# Minibinder designs against a Desemzia DUF6978 family protein

Target, a DUF6978 family protein from Desemzia: MELLLTDVEAHDLIKLLKNIVKKHRKIITYPTNGIILVKSFSDDQRKFELMYFLTETKKTFQFLDKTTNLTLLRINLNNGFHKNANGERIRGNRINIFSEEEFILKNDGHTHTKSYPLPYRSITNTTDVFVILQNILEYANIQNKEMIQLTVQDGFDI

Starting binder: MKSEAEKRLEEEIKKMSDSQKQLFLAVMEDVREENGFSSSSGIFSEKELEELLRDAKTFSKNQ

The two are predicted to dock like this:
């Protein structure tokens, strides 16, 4: 693949002022997944997707730029690991952040994020879905957080 | 030569939207890394394929 973003561009995209496009309401029973549509306030109204895949034992959150289809960040909450190009193994709950250097050093044609252990900046080390989502919304400068209405169901059907 | 589990997984992936495929690709990469199993062809074990197939089926429901 061609890497269509620089580190500066990816950072700027993460910091852009953004809104959730439509209300996202969901009662969460594991396993589940979802896609939250996000757009920037900028003149180009750049589109993003905040995606999640949740089971009882593993949780994945991914923030994707839709213009390039490149991952800006991904959070893995599990007992696994990721091996960075420098040989470091990042075990447990981790965040993966867009990295030009990782793409160049891995040289596998697809890897473009570097892993860091949680906590990382404003992202806390938790498996609570609501807390992690709030951390991501803050980190990615998404303003209208009330558009996300999630409830974790403890196996009780209505 | 593909196993039955691999064939079923491919069928579930074909049903996914582009956005769903992007998310599922991340799920697949995570499973490969967790097990540390190295194969010259990148083949998942039977246990891994069963896990991935269960995961993929959650995408065929309305989201």
């Amino acid at each position: 693949m061609e890497l269509l973003l620089t580190d500066v561009e990816a950072h700027d995209l993460i910091k852009l002022l953004k809104n959730i496009v439509k209300k996202h309401r969901k009662i969460i029973t594991y396993p589940t997944n979802g896609i939250i549509l996000v757009k920037s306030f900028s003149d180009d109204q750049r589109k993003f997707e905040l995606m999640y895949f949740l089971t009882e034992t593993k949780k994945t959150f991914q923030f994707l730029d839709k213009t390039t289809n490149l991952t800006l960040l991904r959070i893995n909450l599990n007992n696994g690991f990721h091996k960075n190009a420098n040989g470091e193994r990042i075990r447990g709950n981790r965040i993966n952040i867009f990295s030009e250097e990782e793409f160049i050093l891995k040289n596998d044609g697809h890897t473009h994020t570097k892993s860091y252990p949680l906590p990382y900046r404003s992202i806390t080390n938790t498996t609570d879905v609501f807390v992690i989502l709030q951390n991501i919304l803050e980190y990615a400068n998404i303003q209208n957080k009330e558009m996300i209405q999630l409830t974790v169901q403890d196996g009780f059907d209505i | 030569m593909k196993s039955e589990a691999e064939k079923r997984l491919e069928e579930e992936i074909k049903k996914m939207s582009d956005s769903q495929k992007q998310l599922f690709l991340a799920v697949m990469e995570d499973v490969r890394e967790e097990n540390g199993f190295s194969s010259s062809s990148g083949i998942f074990s039977e246990k891994e394929l069963e896990e991935l197939l269960r995961d993929a089926k959650t995408f065929s429901k309305n989201q």

All structures and binding outcomes here are computed predictions, and none was tested experimentally.

## 1. Asp30→Glu + Val31→Ala + Glu51→Pro + Asp55→Ala

In the starting binder, the first reference, Asp30 bonded to target Asn78 and Arg94. Val31 grazed target Lys58, Glu51 and Asp55 formed salt bridges with it, and Asp55 also touched target Phe53. The predicted interaction suffered.

Glu30 and Ala55 kept the Asn78, Arg94 and Phe53 contacts, but the Lys58 contacts were lost, although binder Glu34 formed a replacement bridge. Lost charge pairing or a proline within helix 3 may have been responsible.

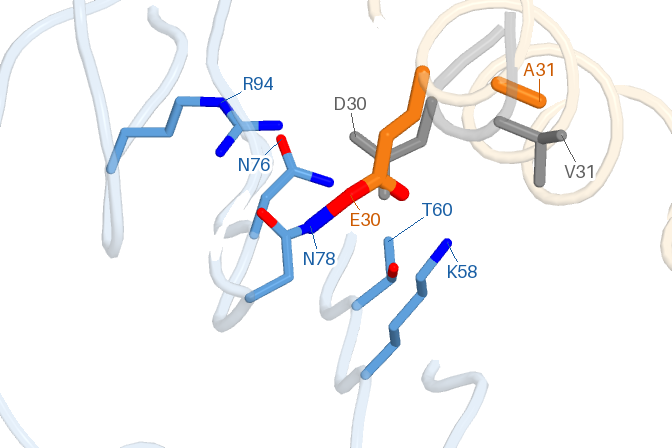
Asp30→Glu and Val31→Ala near target Lys58, Asn78 and Arg94, with old side chains gray, new ones orange and target residues blue. The close-ups each come from a single predicted structure, whose polar contacts are dashed; the text counts only contacts that most of the models share.

## 2. Leu23→Tyr

Binder Leu23, in helix 2, lay against the target strand at Met51, Tyr52 and Phe53. With tyrosine, predicted binding came out weaker than for the reference.

The ring reached target Thr60 and Arg74 but left Tyr52. The binder shifted and Val27 lost target Phe53, suggesting that tyrosine was too bulky here.

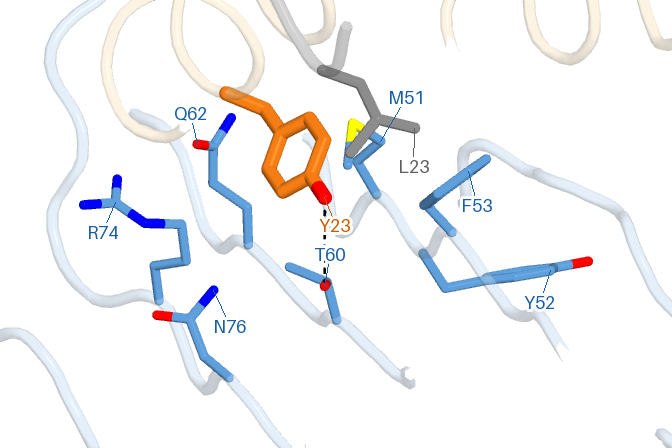
Leu23→Tyr with target Met51, Tyr52, Phe53, Thr60 and Arg74.

## 3. Phe59→His

Binder Phe59, in helix 3, rested on target Asn33 and Phe53. Histidine was predicted to make a far poorer binder than the reference.

No reliable bound structure emerged. A smaller, more polar ring probably could not replace the hydrophobic contact with Phe53.

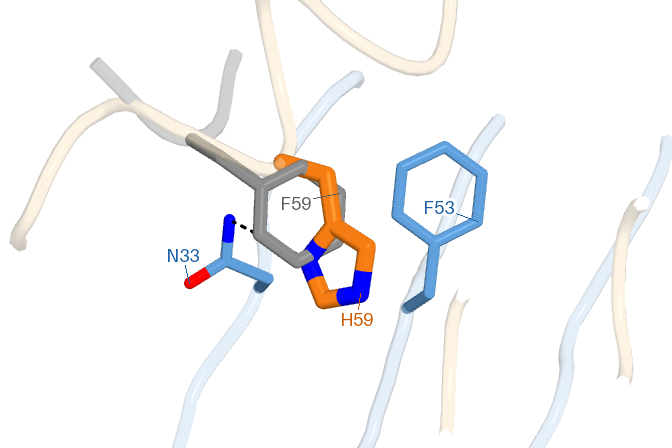
Phe59→His beside target Asn33 and Phe53.

## 4. Phe59→Arg

This change put a long, charged side chain in place of the same binder ring on target Asn33 and Phe53. Modelled binding moved sharply downward from the reference.

The binder's placement was again uncertain, consistent with a site that needs a large nonpolar group.

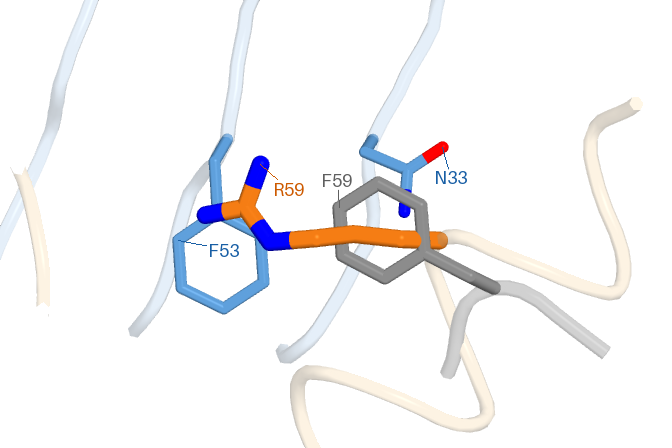
Phe59→Arg beside target Asn33 and Phe53.

## 5. Glu33→His

Binder Glu33, in helix 2, touched target Phe81 and His82 and hydrogen-bonded to the latter. The histidine variant brought no predicted gain or loss and was not kept.

His33 left His82 but stayed on Phe81 and bonded to its backbone, which may have compensated. Elsewhere, binder Leu23 lost target Tyr52 and Phe53, while binder Ser19 and Gln20 gained contacts.

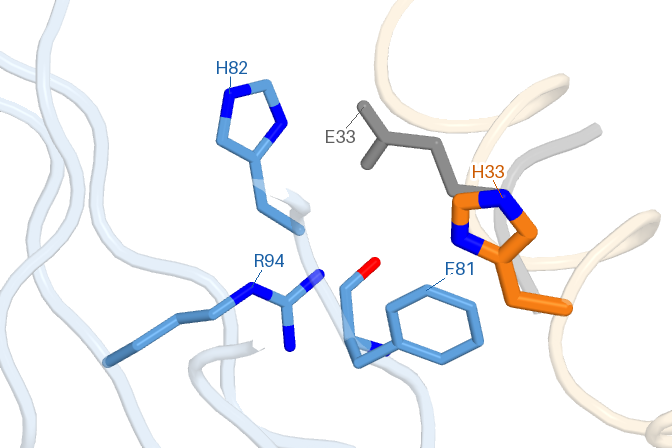
Glu33→His with target Phe81, His82 and Arg94.

## 6. Leu23→Ile

Binder Leu23, on target Met51, Tyr52 and Phe53, was exchanged for its isomer. This binder was predicted to underperform the reference.

Ile23 touched target Met51 and Thr60 but neither aromatic residue. Branching next to the backbone probably fitted less well, so shape seemed to matter alongside hydrophobicity.

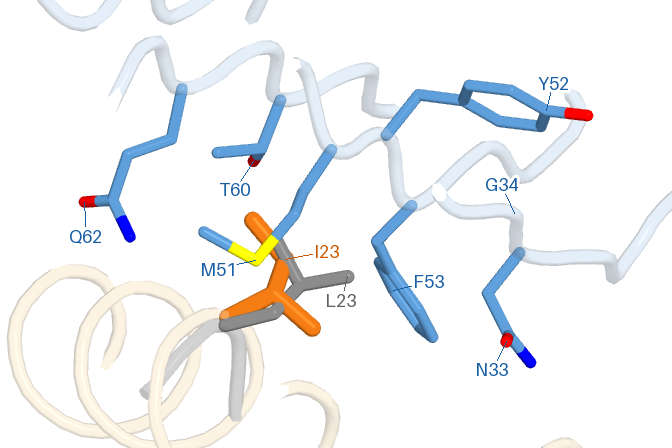
Leu23→Ile with target Met51, Tyr52, Phe53 and Thr60.

## 7. Glu33→Lys

This change reversed the charge of binder Glu33, next to target Phe81 and His82. The modelled interaction suffered.

Lys33 touched only Phe81 and, unlike histidine, made no replacement hydrogen bond. Its positive charge may also have been unwelcome near target Arg94.

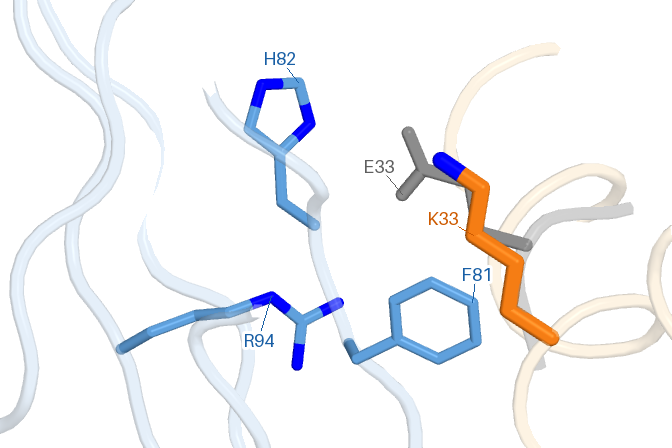
Glu33→Lys with target Phe81, His82 and Arg94.

## 8. Ala26→Lys

Binder Ala26, in helix 2, made only glancing contact with target Gln62 and Arg74. With lysine, computed binding came out much weaker than for the reference.

Lys26 pressed against Arg74, and binder Asp30 lost its hydrogen bond to target Asn78. Repulsion between like charges, perhaps with crowding, was the likely cause.

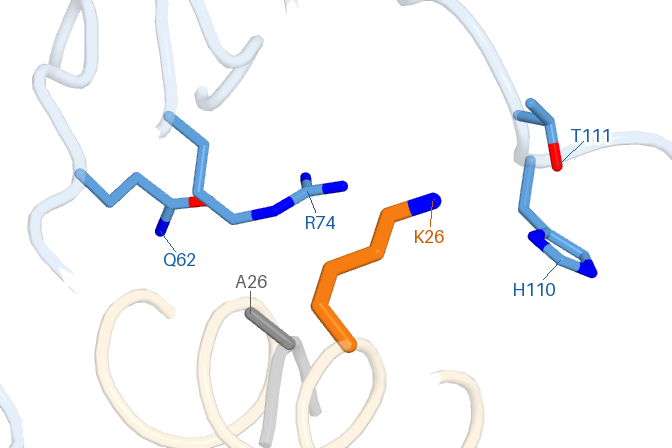
Ala26→Lys with target Gln62 and Arg74.

## 9. Glu33→Asp + Glu34→Gly + Glu51→Asp + Phe59→Ala

Binder Glu33 and Glu34 covered target Gly80 to His82, Glu51 paired with target Lys58, and Phe59 lay on target Asn33 and Phe53. The combination was predicted to leave a far poorer binder than the reference.

No convincing complex formed in the model. Removing the Phe59 ring may have sufficed, given designs 3 and 4, though shorter acids and a helix-loosening glycine could have contributed.

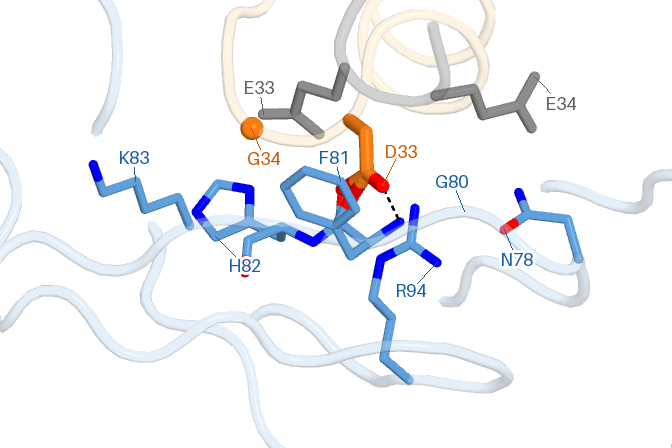
Glu33→Asp and Glu34→Gly near target Gly80, Phe81, His82 and Arg94.

## 10. Asp55→Tyr

Binder Asp55, in helix 3, touched target Phe53 and formed a salt bridge with target Lys58. With tyrosine, modelled binding moved upward, and this design became the reference.

Tyr55 packed against Phe53 and target Thr55 and hydrogen-bonded to Lys58. The ring probably covered more surface while still giving the lysine a polar partner. Binder Asp30 traded target Asn78 and Arg94 for Thr60, and binder Glu34 settled against Lys58 and Asn78.

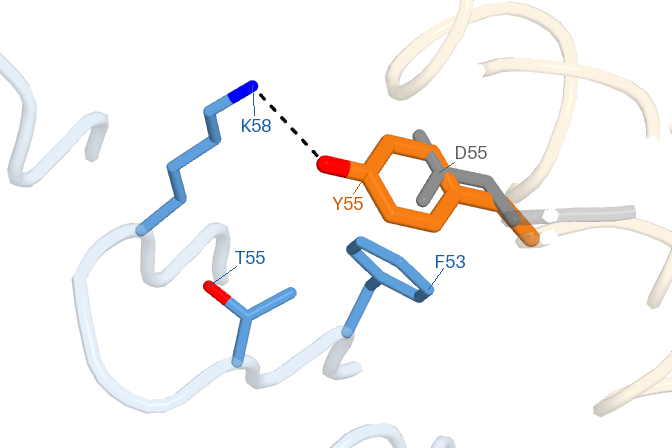
Asp55→Tyr with target Phe53, Thr55 and Lys58.

## 11. Leu23→Asn + Ala26→Thr + Val27→Asp + Asp30→Ser

In the new reference, binder Leu23 touched target Asn33, Met51 and Tyr52, and Val27 touched target Phe53. Binder Ala26 skimmed target Thr60, Gln62 and Arg74, and Asp30 bonded to target Thr60 and Asn76. The variant was predicted to bind far worse and was dropped.

Its position on the target was unresolved. Making the nonpolar face of helix 2 polar was a plausible cause, although no change was tested alone.

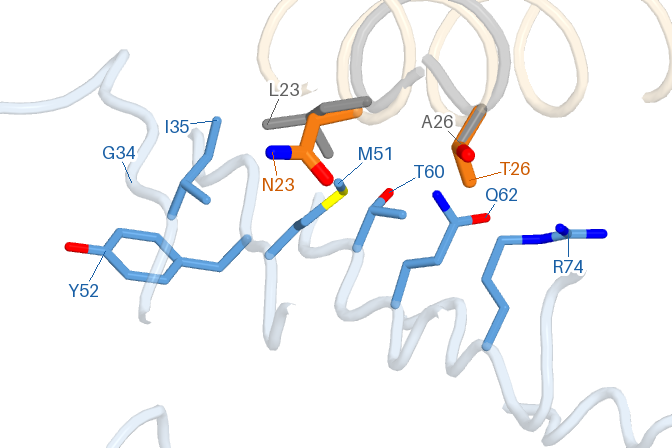
Leu23→Asn and Ala26→Thr, laid onto the earlier design's pose, near target Met51, Tyr52, Thr60 and Arg74.

## 12. Ser38→Asp

Binder Ser38 sat in a loop without lasting target contact. The aspartate variant matched the reference in predicted binding and was not kept.

Asp38 only brushed target Lys106, apparently too lightly to matter.

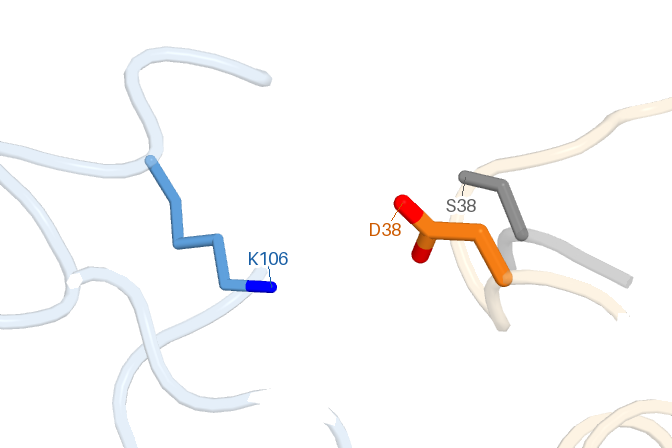
Ser38→Asp near target Lys106.

## 13. Lys7→Ile

Binder Lys7, in helix 1, had no regular partner on the target. The predicted interaction was essentially unaffected, and the reference stayed.

Ile7 also lay outside the interface, which probably explained the result.

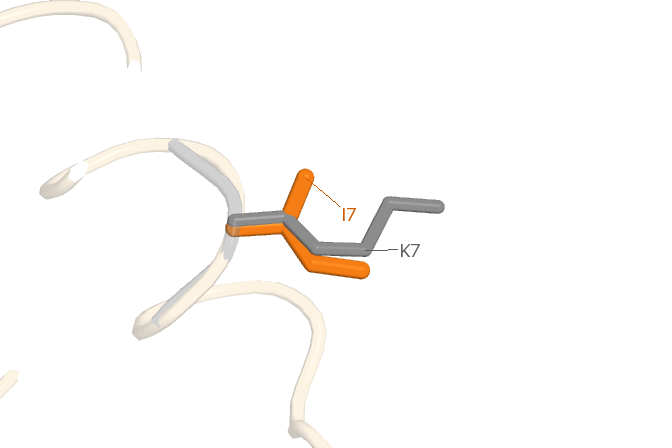
Lys7→Ile, with no target residue close enough to draw.

## 14. Gln22→Leu + Ser38→Asp + Ser40→Tyr + Thr58→Ser

Binder Gln22 touched target Leu64 and bonded to the backbone of target Asn69. Binder Thr58 rested on target Pro31, while the loop serines had no stable contacts. Predicted binding came out stronger than for the reference, and all four changes were carried forward.

Leu22 packed on Leu64 and Asn69, Asp38 reached target Lys83, Ser58 stayed on Pro31, and Tyr40 found no partner. Binder Ser19 gained a hydrogen bond to target Lys66. Pairing leucine with leucine may have helped, but only Asp38 had been tried alone, with little effect, so credit could not be assigned.

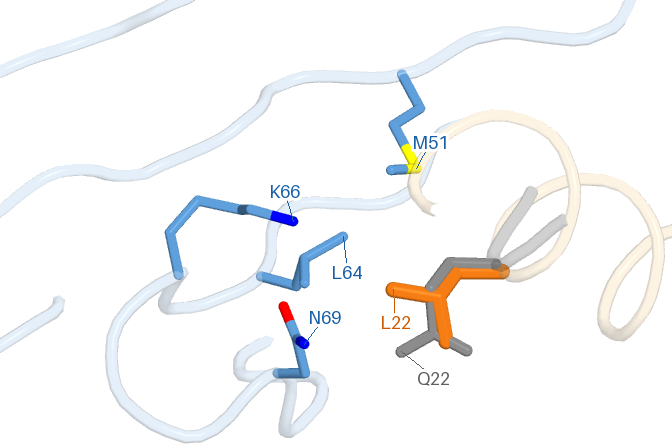
Gln22→Leu with target Met51, Leu64, Lys66 and Asn69.

## 15. Arg54→Phe

Binder Arg54, in helix 3, just reached target Pro31. Phenylalanine was predicted to leave binding much as in the reference and was not adopted.

The ring did pack on Pro31, but that contact was perhaps too peripheral to count.

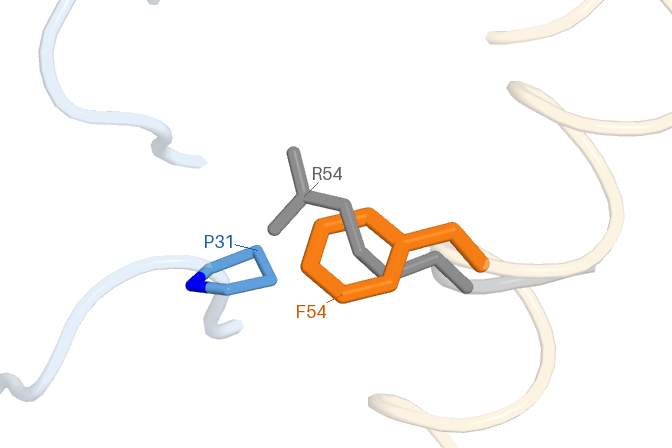
Arg54→Phe beside target Pro31.

## 16. Leu22→Val + Leu23→Glu + Glu29→Arg + Glu51→Arg

Binder Leu22 lay on target Leu64 and Asn69, and Leu23 on target Met51 to Phe53. Binder Glu29 and Glu51 formed salt bridges with target Arg74 and Lys58, respectively. Modelled binding moved steeply downward from the reference.

Both arginines now faced like charges. Glu23 bonded to target Asn33 and the Tyr52 backbone but left Phe53, Val22 traded Asn69 for Met51, and binder Ser19 lost target Lys66. Repulsion and an acid in a nonpolar patch probably both contributed.

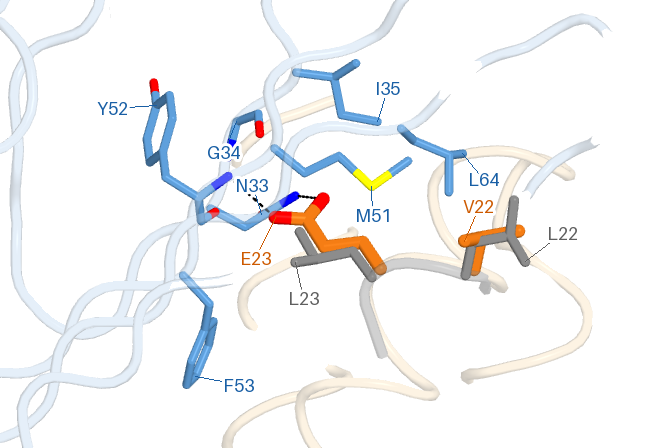
Leu23→Glu and Leu22→Val near target Asn33, Met51, Tyr52, Phe53 and Leu64.

## 17. Ile43→Pro

Binder Ile43, a loop residue, made no persistent target contact. The proline variant showed neither gain nor loss in the model and was set aside.

Pro43 also stayed clear of the target, and the loop seemed to tolerate its rigidity.

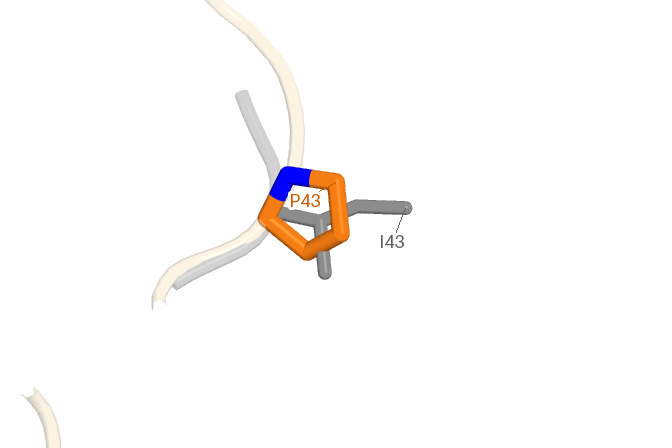
Ile43→Pro, with no target residue near enough to show.

## 18. Phe37→Ile

Binder Phe37, also in the loop, lightly touched target Phe81. The isoleucine variant was predicted to match the reference, which was retained.

Ile37 lost that contact, suggesting that it had contributed little.

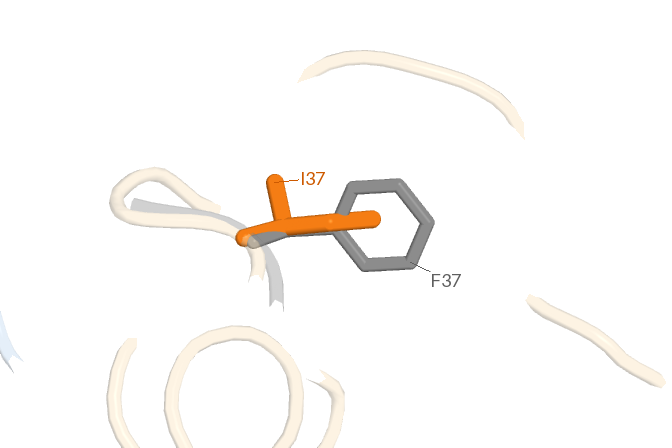
Phe37→Ile, with no target residue within drawing range.

## Final design and what the predictions favor

Design 14 was the best overall, with a confidently modelled interface and far better predicted binding than the start. It carried Gln22→Leu + Ser38→Asp + Ser40→Tyr + Asp55→Tyr + Thr58→Ser.

Final binder: MKSEAEKRLEEEIKKMSDSQKLLFLAVMEDVREENGFDSYSGIFSEKELEELLRYAKSFSKNQ

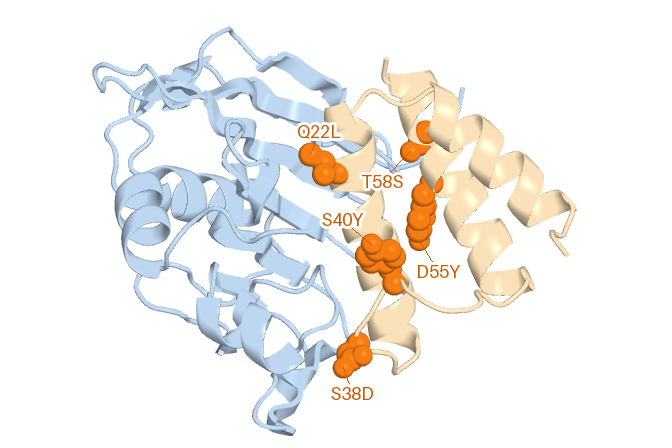
The final complex, with the target pale blue, the binder pale orange and side chains that differ from the start as orange spheres.

The predictions favored a hydrophobic center over target Met51 to Phe53, supplied by binder helices 2 and 3. That meant leucine at 23, phenylalanine at 59 and tyrosine at 55, the only change that helped by itself. Binder Val27 on Phe53 and Leu22 on target Leu64 extended this surface, though neither was tested in isolation.

Around that center, the best model placed acids opposite the target's basic residues: binder Glu29 at Arg74, Glu33 at Arg94, and Glu34 and Glu51 at Lys58. Binder Ser19 hydrogen-bonded to target Glu49 and Lys66, and binder Asp30 to target Thr60 and Asn76. Binder position 33 also accepted histidine, and single changes at 7, 37, 38, 43 and 54 made little difference.

The predictions argued against polar replacements for binder Phe59, bulkier or β-branched residues at 23, and lysine at 26 or 33. Combined changes also cautioned against a polar face on helix 2 and positive charges facing target Arg74 or Lys58.